Target, a GyrI-like domain-containing protein from Ktedonobacter: MSPTLGRVFSQLQGYIQQQGASWQIPGMTLFSNREHVLEEISISACLTFGGSLDDGFLKDGEAVKVVELPGTERMVSVIHHGSFSMLHLAYNALLKWIENNGYTIAGPNRELNLAYDPNGDEAQYVTEIQFPVEKQETQSFERKEESEKHV

Starting minibinder: MAALFNLTAEQEDRIFSSRFPRELPRLRRLSRSERRYALIQAARGEPLADLGYRILSIEADGDRARIRIRHGDRVVTYEVVLRRGPYPPR

Predicted complex (target, then binder):
Amino acid sequence: MSPTLGRVFSQLQGYIQQQGASWQIPGMTLFSNREHVLEEISISACLTFGGSLDDGFLKDGEAVKVVELPGTERMVSVIHHGSFSMLHLAYNALLKWIENNGYTIAGPNRELNLAYDPNGDEAQYVTEIQFPVEKQETQSFERKEESEKHV
Amino acid sequence: MAALFNLTAEQEDRIFSSRFPRELPRLRRLSRSERRYALIQAARGEPLADLGYRILSIEADGDRARIRIRHGDRVVTYEVVLRRGPYPPR
Repeated sequence: MSPTLGRVFSQLQGYIQQQGASWQIPGMTLFSNREHVLEEISISACLTFGGSLDDGFLKDGEAVKVVELPGTERMVSVIHHGSFSMLHLAYNALLKWIENNGYTIAGPNRELNLAYDPNGDEAQYVTEIQFPVEKQETQSFERKEESEKHV
Repeated sequence: MAALFNLTAEQEDRIFSSRFPRELPRLRRLSRSERRYALIQAARGEPLADLGYRILSIEADGDRARIRIRHGDRVVTYEVVLRRGPYPPR
């Protein structure tokens, strides 16, 4: 995990605790395009939490937003064991399957750190990669998904 | 909802020219799925991964597939799972 992303997760944990809520593992990283600039990539550090939480700002000025991620009818996933340096193997397996089976990516993908210890052996890391998907447009299919709820 | 991976090849090349300028000819020769992972690496500020792997087999069984990949002297097996219905549940 990059030092910058680790710092954001730490600050977010503190922000949640300061407001009397309790953050939950696993941490999740969300990858998307920016809303009005398709060529800009956005990375969000996400934590779920119990209790009540307001929008605000971290100590370094980064925005904190309480959001609900949209629900999806289909999710494709894979579990990767071991070092993050080998994540490309898991991603290529998953993305190749999506392409070969006539699906398109329907929303932001997620990386969930199911087992992670920055002071531990990276061979013990477990990462889940998730892509919401839908069937490709060349087939006459419905494209809509139901939205989801969140904290 | 915007999806990182629904870009045209030209849009992808604009990101790559900014983040991996020395690698652009190589990136143009990659498969679609390989280019999509390179977008993740660009987002994380990482160098391009070693792409010396080969998919050995894909064994599909309904909503699951086992994909065997050789990287160097190792073979890794991934189980890709498609989940149907609301996710996360409503």

The site spans a target helix running through His88 to Trp97, the strand around Val78, and a patch including Phe31 and Ile41. The binder covers it with its own helices, strands and N-terminal loop. All structures and binding outcomes here come from prediction, not measurement. Each variant is compared with the reference, the best design so far.

## Variant 1

The binder receives asparagine in place of Phe5, valine in place of Leu7 and methionine in place of Ile15, with no net effect on predicted binding. These N-terminal positions lose packing against the target's Asn109, Phe131 and Ile41, which is apparently tolerable. The starting design remains the reference.

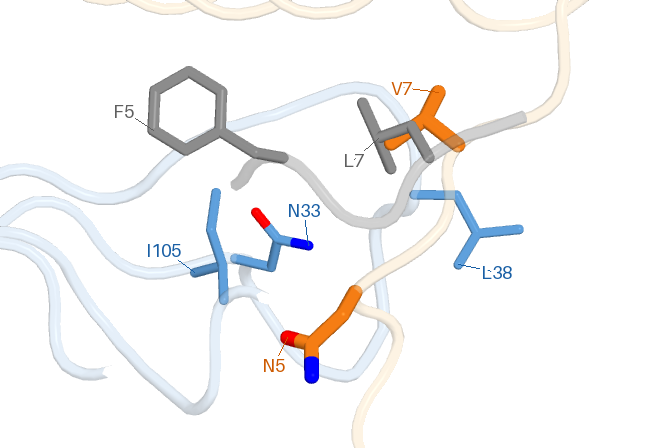
Asn5 and Val7 near target Asn33, Leu38 and Ile105, with the old binder overlaid on the new pose, old side chains gray, new ones orange and target residues blue. Each close-up shows one of several predicted models, with close polar atoms joined by dashes; a bond that most other predictions lack is treated as absent in the text.

## Variant 2

Predicted binding improves with asparagine in place of Gly85. This loop position keeps its backbone hydrogen bond to target Glu73. Nearby, binder Leu82 gains packing on target Val76, while binder Tyr87 loses its hold. The contacts don't clearly explain the gain, but this becomes the reference.

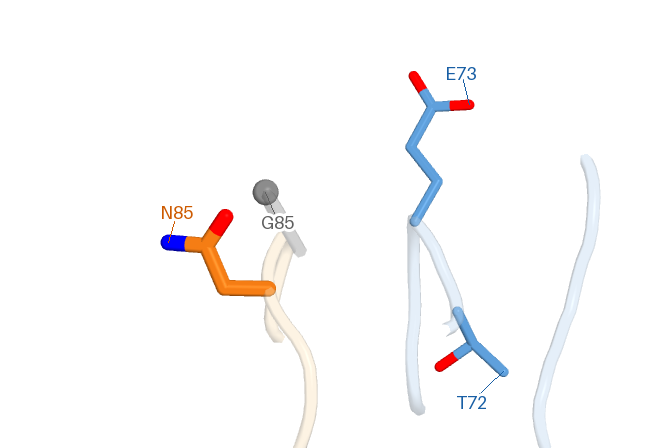
Asparagine in place of Gly85, beside target Thr72 and Glu73.

## Variant 3

Compared with the reference, a binder with methionine in place of Tyr37 shows a loss of predicted affinity. From the third helix, the tyrosine rests against target His88 and Tyr91. Methionine keeps His88 but trades Tyr91 for Asn92, suggesting that a flat ring suits this aromatic surface better than a flexible chain.

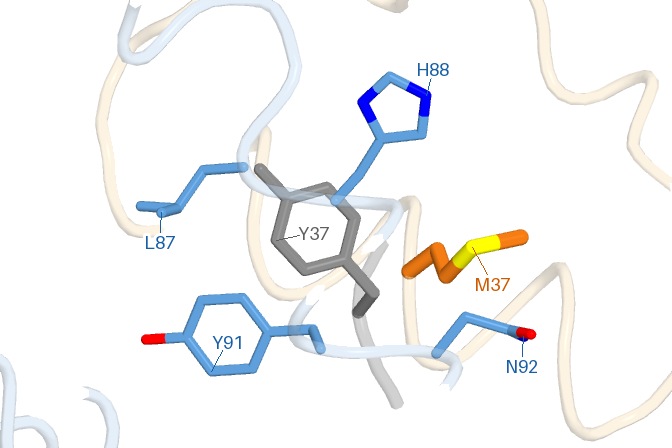
Methionine in place of Tyr37, with target His88, Tyr91 and Asn92.

## Variant 4

If alanine goes in place of Leu39, tryptophan in place of Tyr78, glutamine in place of Glu79 and lysine in place of Arg84, binding is expected to weaken sharply. In the third strand, Trp78 keeps the tyrosine's packing and its hydrogen bond to target His80, but loses the one to the target's Ala90 backbone. That may matter, though the other substitutions, all at marginal contacts, could contribute.

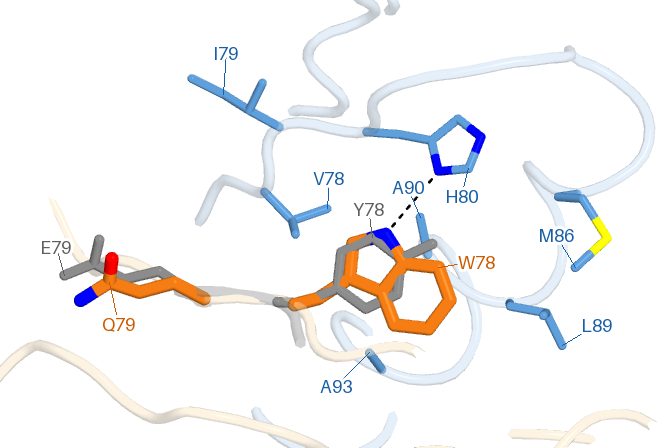
Trp78 and Gln79, with target Val78, His80, Leu89, Ala90 and Ala93.

## Variant 5

With lysine in place of Ala2, valine in place of Ile67 and glutamine in place of Leu82, affinity will probably increase. Gln82 still packs on target Val76 and Trp97, and its amide adds hydrogen bonds to target Arg74 and Tyr103, which leucine's side chain cannot make. Lys2 pairs backbones with target Asn33, and Val67 stays on target Ala93. The credit can't be divided, and all three enter the reference.

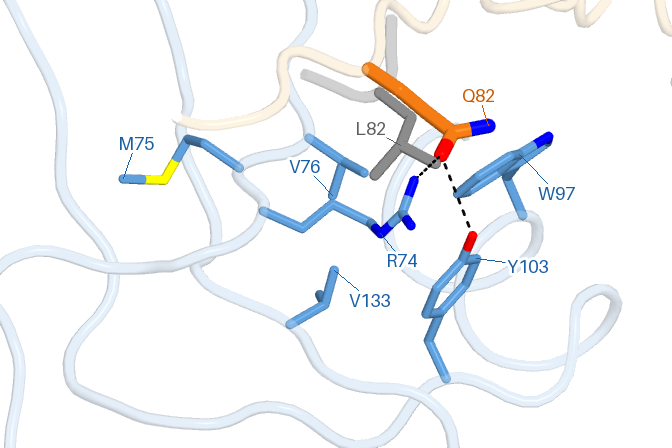
Glutamine in place of Leu82, among target Arg74, Val76, Trp97 and Tyr103.

## Variant 6

The prediction for methionine in place of Phe5, lysine in place of Tyr37, tyrosine in place of Arg44 and glutamate in place of Tyr78 is badly impaired binding. Lys37 leaves target His88 and Tyr91, Tyr44 has no salt bridge to target Glu111, and Glu78 puts a charge on a largely nonpolar patch. The whole binder sits differently, so individual effects are hard to read.

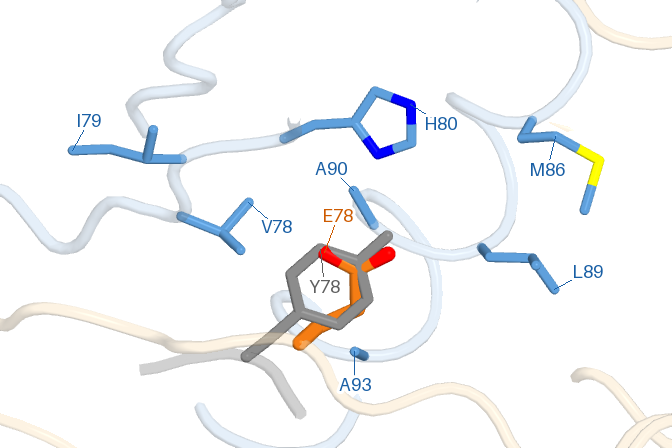
Glutamate in place of Tyr78, near target His80, Ala90 and Ala93.

## Variant 7

The binder takes leucine in place of Ile15, glutamate in place of Arg44 and methionine in place of Gln82, and predicted binding suffers. Leu15 keeps the same partners. Glu44 replaces the salt bridge to target Glu111 with like charges, while Met82 packs but gives up the hydrogen bonds to target Arg74 and Tyr103. Either could explain the drop.

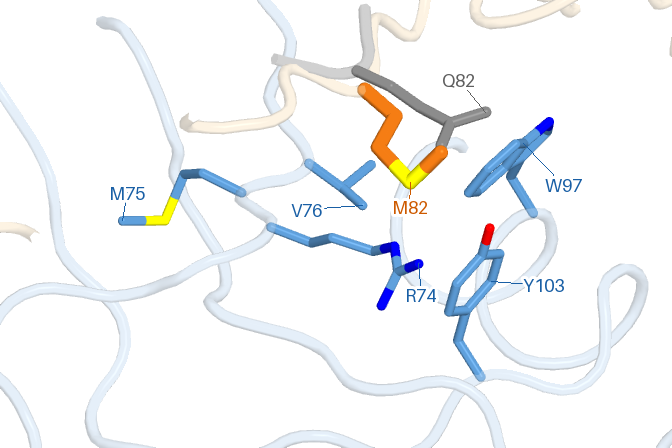
Methionine in place of Gln82, among target Arg74, Val76, Trp97 and Tyr103.

## Variant 8

Modelled binding deteriorates greatly with serine in place of Phe5, valine in place of Ala65 and tryptophan in place of Tyr78. The binder can't be placed reliably, so the new contacts are unknown. Ala65 in the reference sits against target Trp97, and extra bulk there or at binder position 78 may not fit.

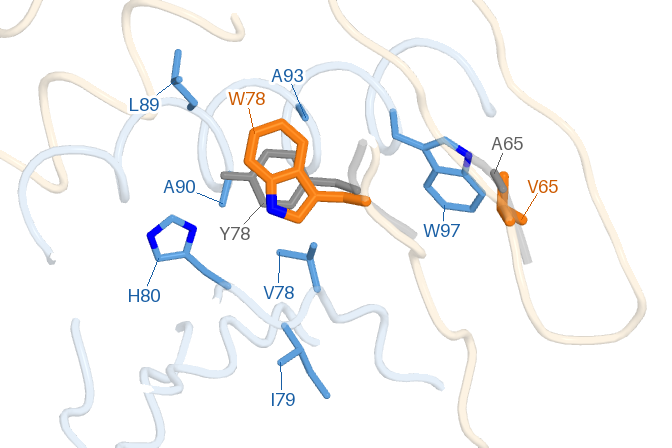
Trp78 and Val65, with target His80, Ala90, Ala93 and Trp97.

## Variant 9

Against the reference, a binder with isoleucine in place of Phe5, serine in place of Ile55, glycine in place of His71 and phenylalanine in place of Val80 shows a large loss of predicted affinity. Ser55 comes off target Lys96, and Gly71 loses the packing on target Met86 and Leu89. Stripping these strand side chains plausibly loosens the grip on the helix, though Phe80 could also crowd its unchanged neighbors. Ile5 retains most of its contacts.

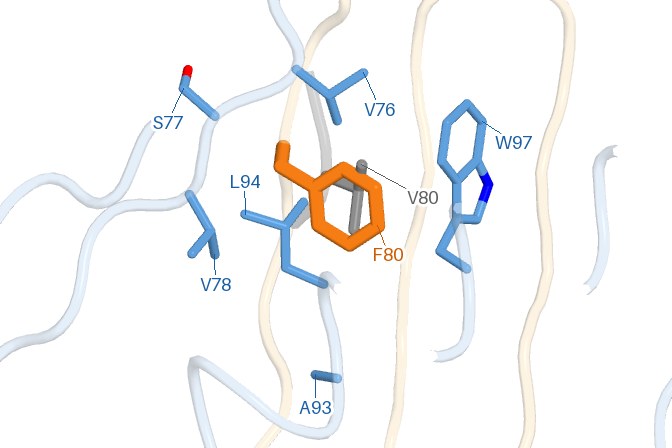
Phenylalanine in place of Val80, against target Val78, Leu94 and Trp97.

## Variant 10

Put glutamine in place of Arg44 and binding is predicted to weaken. Glutamine still packs on target Phe31, and adds Ile43, but a neutral amide cannot form the salt bridge to target Glu111. As a lone substitution, this is good evidence that the positive charge helps.

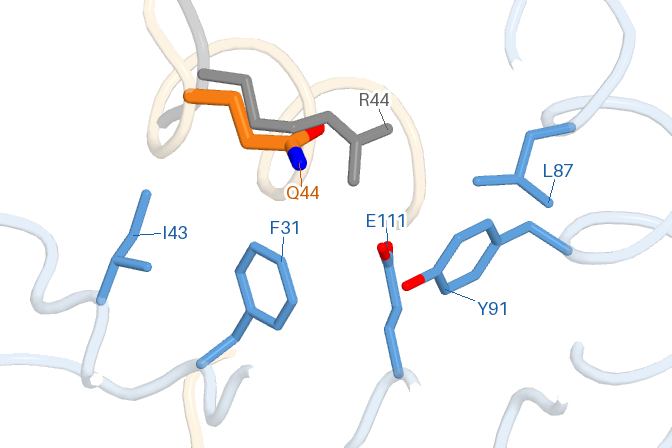
Glutamine in place of Arg44, with target Phe31, Ile43 and Glu111.

## Variant 11

With glycine in place of Pro89, affinity will probably stay put. This C-terminal position goes from packing on target Gly71 and Glu73 to only grazing that loop, so the tail's packing seems to contribute little. The reference is unchanged.

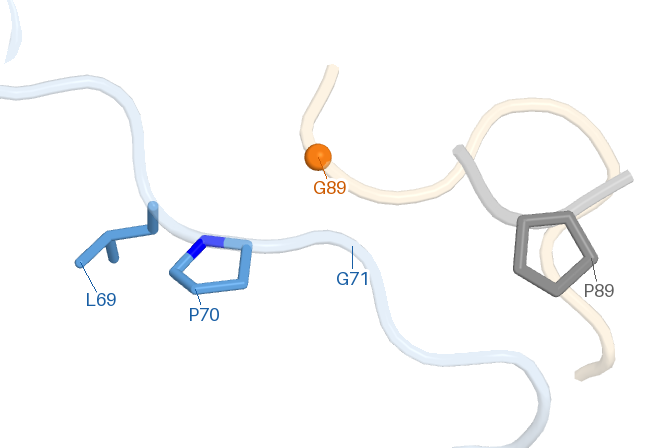
Glycine in place of Pro89, near target Leu69, Pro70 and Gly71, with the old binder overlaid on the new pose.

## Variant 12

For histidine in place of Glu34, serine in place of Arg44, glycine in place of Val67 and glutamine in place of Glu79, the forecast is severely impaired binding. No trustworthy binding arrangement emerges. Serine cannot make the salt bridge to target Glu111, and glycine removes a side chain from target Ala93 and may destabilize the binder's second strand. Both are likelier causes than the peripheral glutamate substitutions.

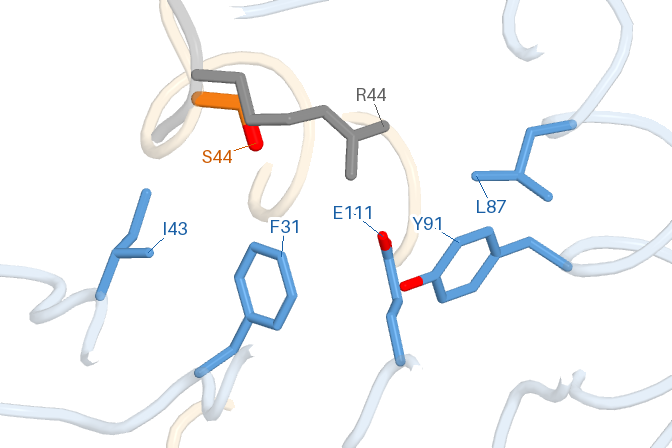
Serine in place of Arg44, with target Phe31, Tyr91 and Glu111.

## Variant 13

The binder gets serine in place of Ala3, methionine in place of Phe5, threonine in place of Ser33 and histidine in place of Tyr87, and predicted binding is enhanced. Ser3 hydrogen-bonds to the target's Gly107 backbone. Thr33, with its extra methyl, packs on target Asn92 as well as Leu95 and hydrogen-bonds to target Glu99. Met5 stays on target Ile105 and Phe131, and His87 makes no lasting contact. The new hydrogen bonds may be responsible, and all four substitutions join the reference.

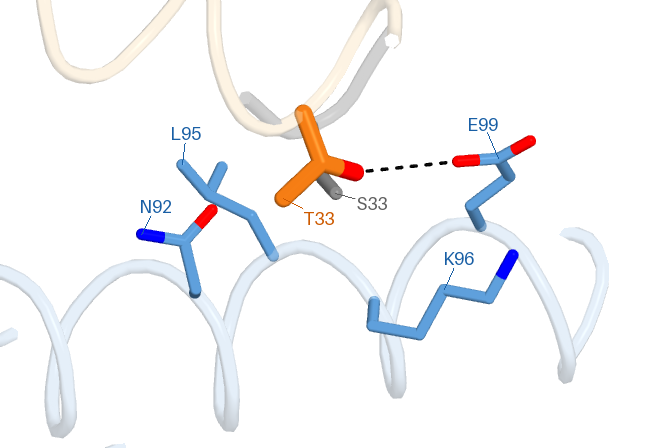
Threonine in place of Ser33, with target Asn92, Leu95 and Glu99.

## Variant 14

Computed binding falls steeply with asparagine in place of Tyr37, methionine in place of Ala43, serine in place of Asp50 and tryptophan in place of Tyr78. The binder's placement is too uncertain to read contacts. Both tyrosines that lay on the target helix are gone, and a longer side chain replaces the alanine against target Phe31, so there are several suspects.

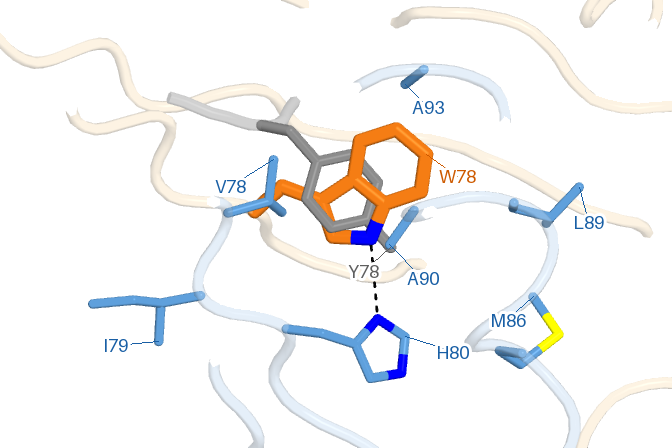
Tryptophan in place of Tyr78, with target Val78, His80, Leu89 and Ala90.

## Variant 15

Relative to the reference, lysine in place of Glu34, isoleucine in place of Arg36 and isoleucine in place of Val80 bring a loss of predicted affinity. Each keeps its partners, including target Leu95 for Ile36 and target Val78, Leu94 and Trp97 for Ile80. Elsewhere, binder Asn6 loses its hydrogen bond to the target's Ile105 backbone and binder Met5 slips off target Phe131. The cause isn't clear.

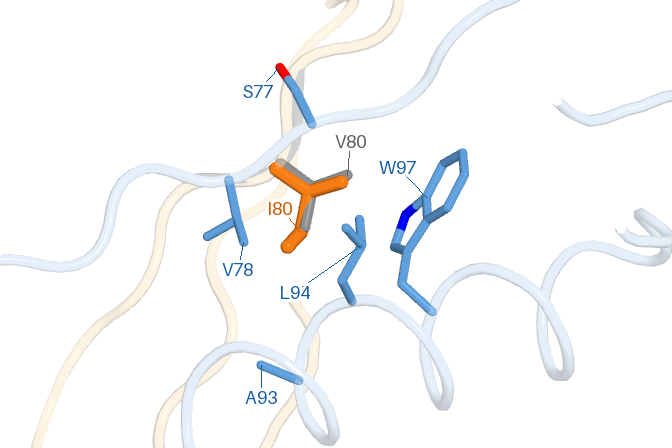
Isoleucine in place of Val80, against target Val78, Leu94 and Trp97.

## What the target wants

The best design is variant 13, predicted to bind far better than the start: MKSLMNLTAEQEDRIFSSRFPRELPRLRRLSRTERRYALIQAARGEPLADLGYRILSIEADGDRARVRIRHGDRVVTYEVVQRRNPHPPR

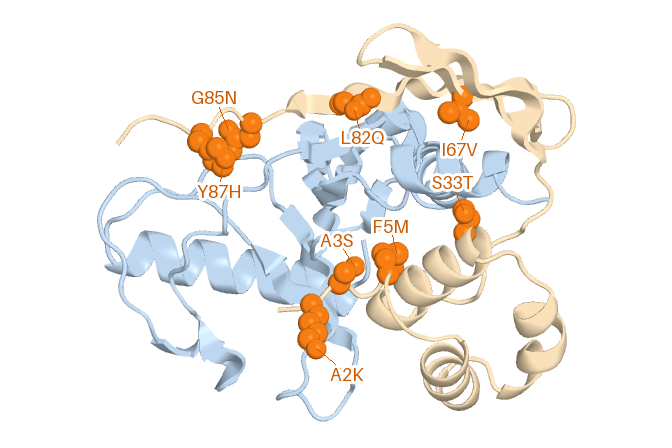
The final complex, with the target pale blue, the binder pale orange and side chains that differ from the start as orange spheres.

The predictions most directly favor an aromatic ring at binder position 37, against target His88 and Tyr91, arginine at 44, paired with target Glu111, and asparagine over glycine at 85. They also favor tyrosine at binder position 78, which combines broad packing with hydrogen bonds to target His80 and Ala90. Every variant replacing it is predicted to bind far worse, though always with other substitutions present.

On similarly grouped evidence, they favor modest nonpolar side chains at binder positions 65, 67 and 80, with Ile55 and His71 kept against the target helix. Around that core, hydrogen-bonding side chains such as the binder's Ser3, Thr33 and Gln82 accompany the gains, while positions 5 and 89 look more forgiving. The substitutions to avoid are neutral or acidic residues at binder position 44, glycine or extra bulk on the contacting face of its sheet, and replacements for either of those tyrosines.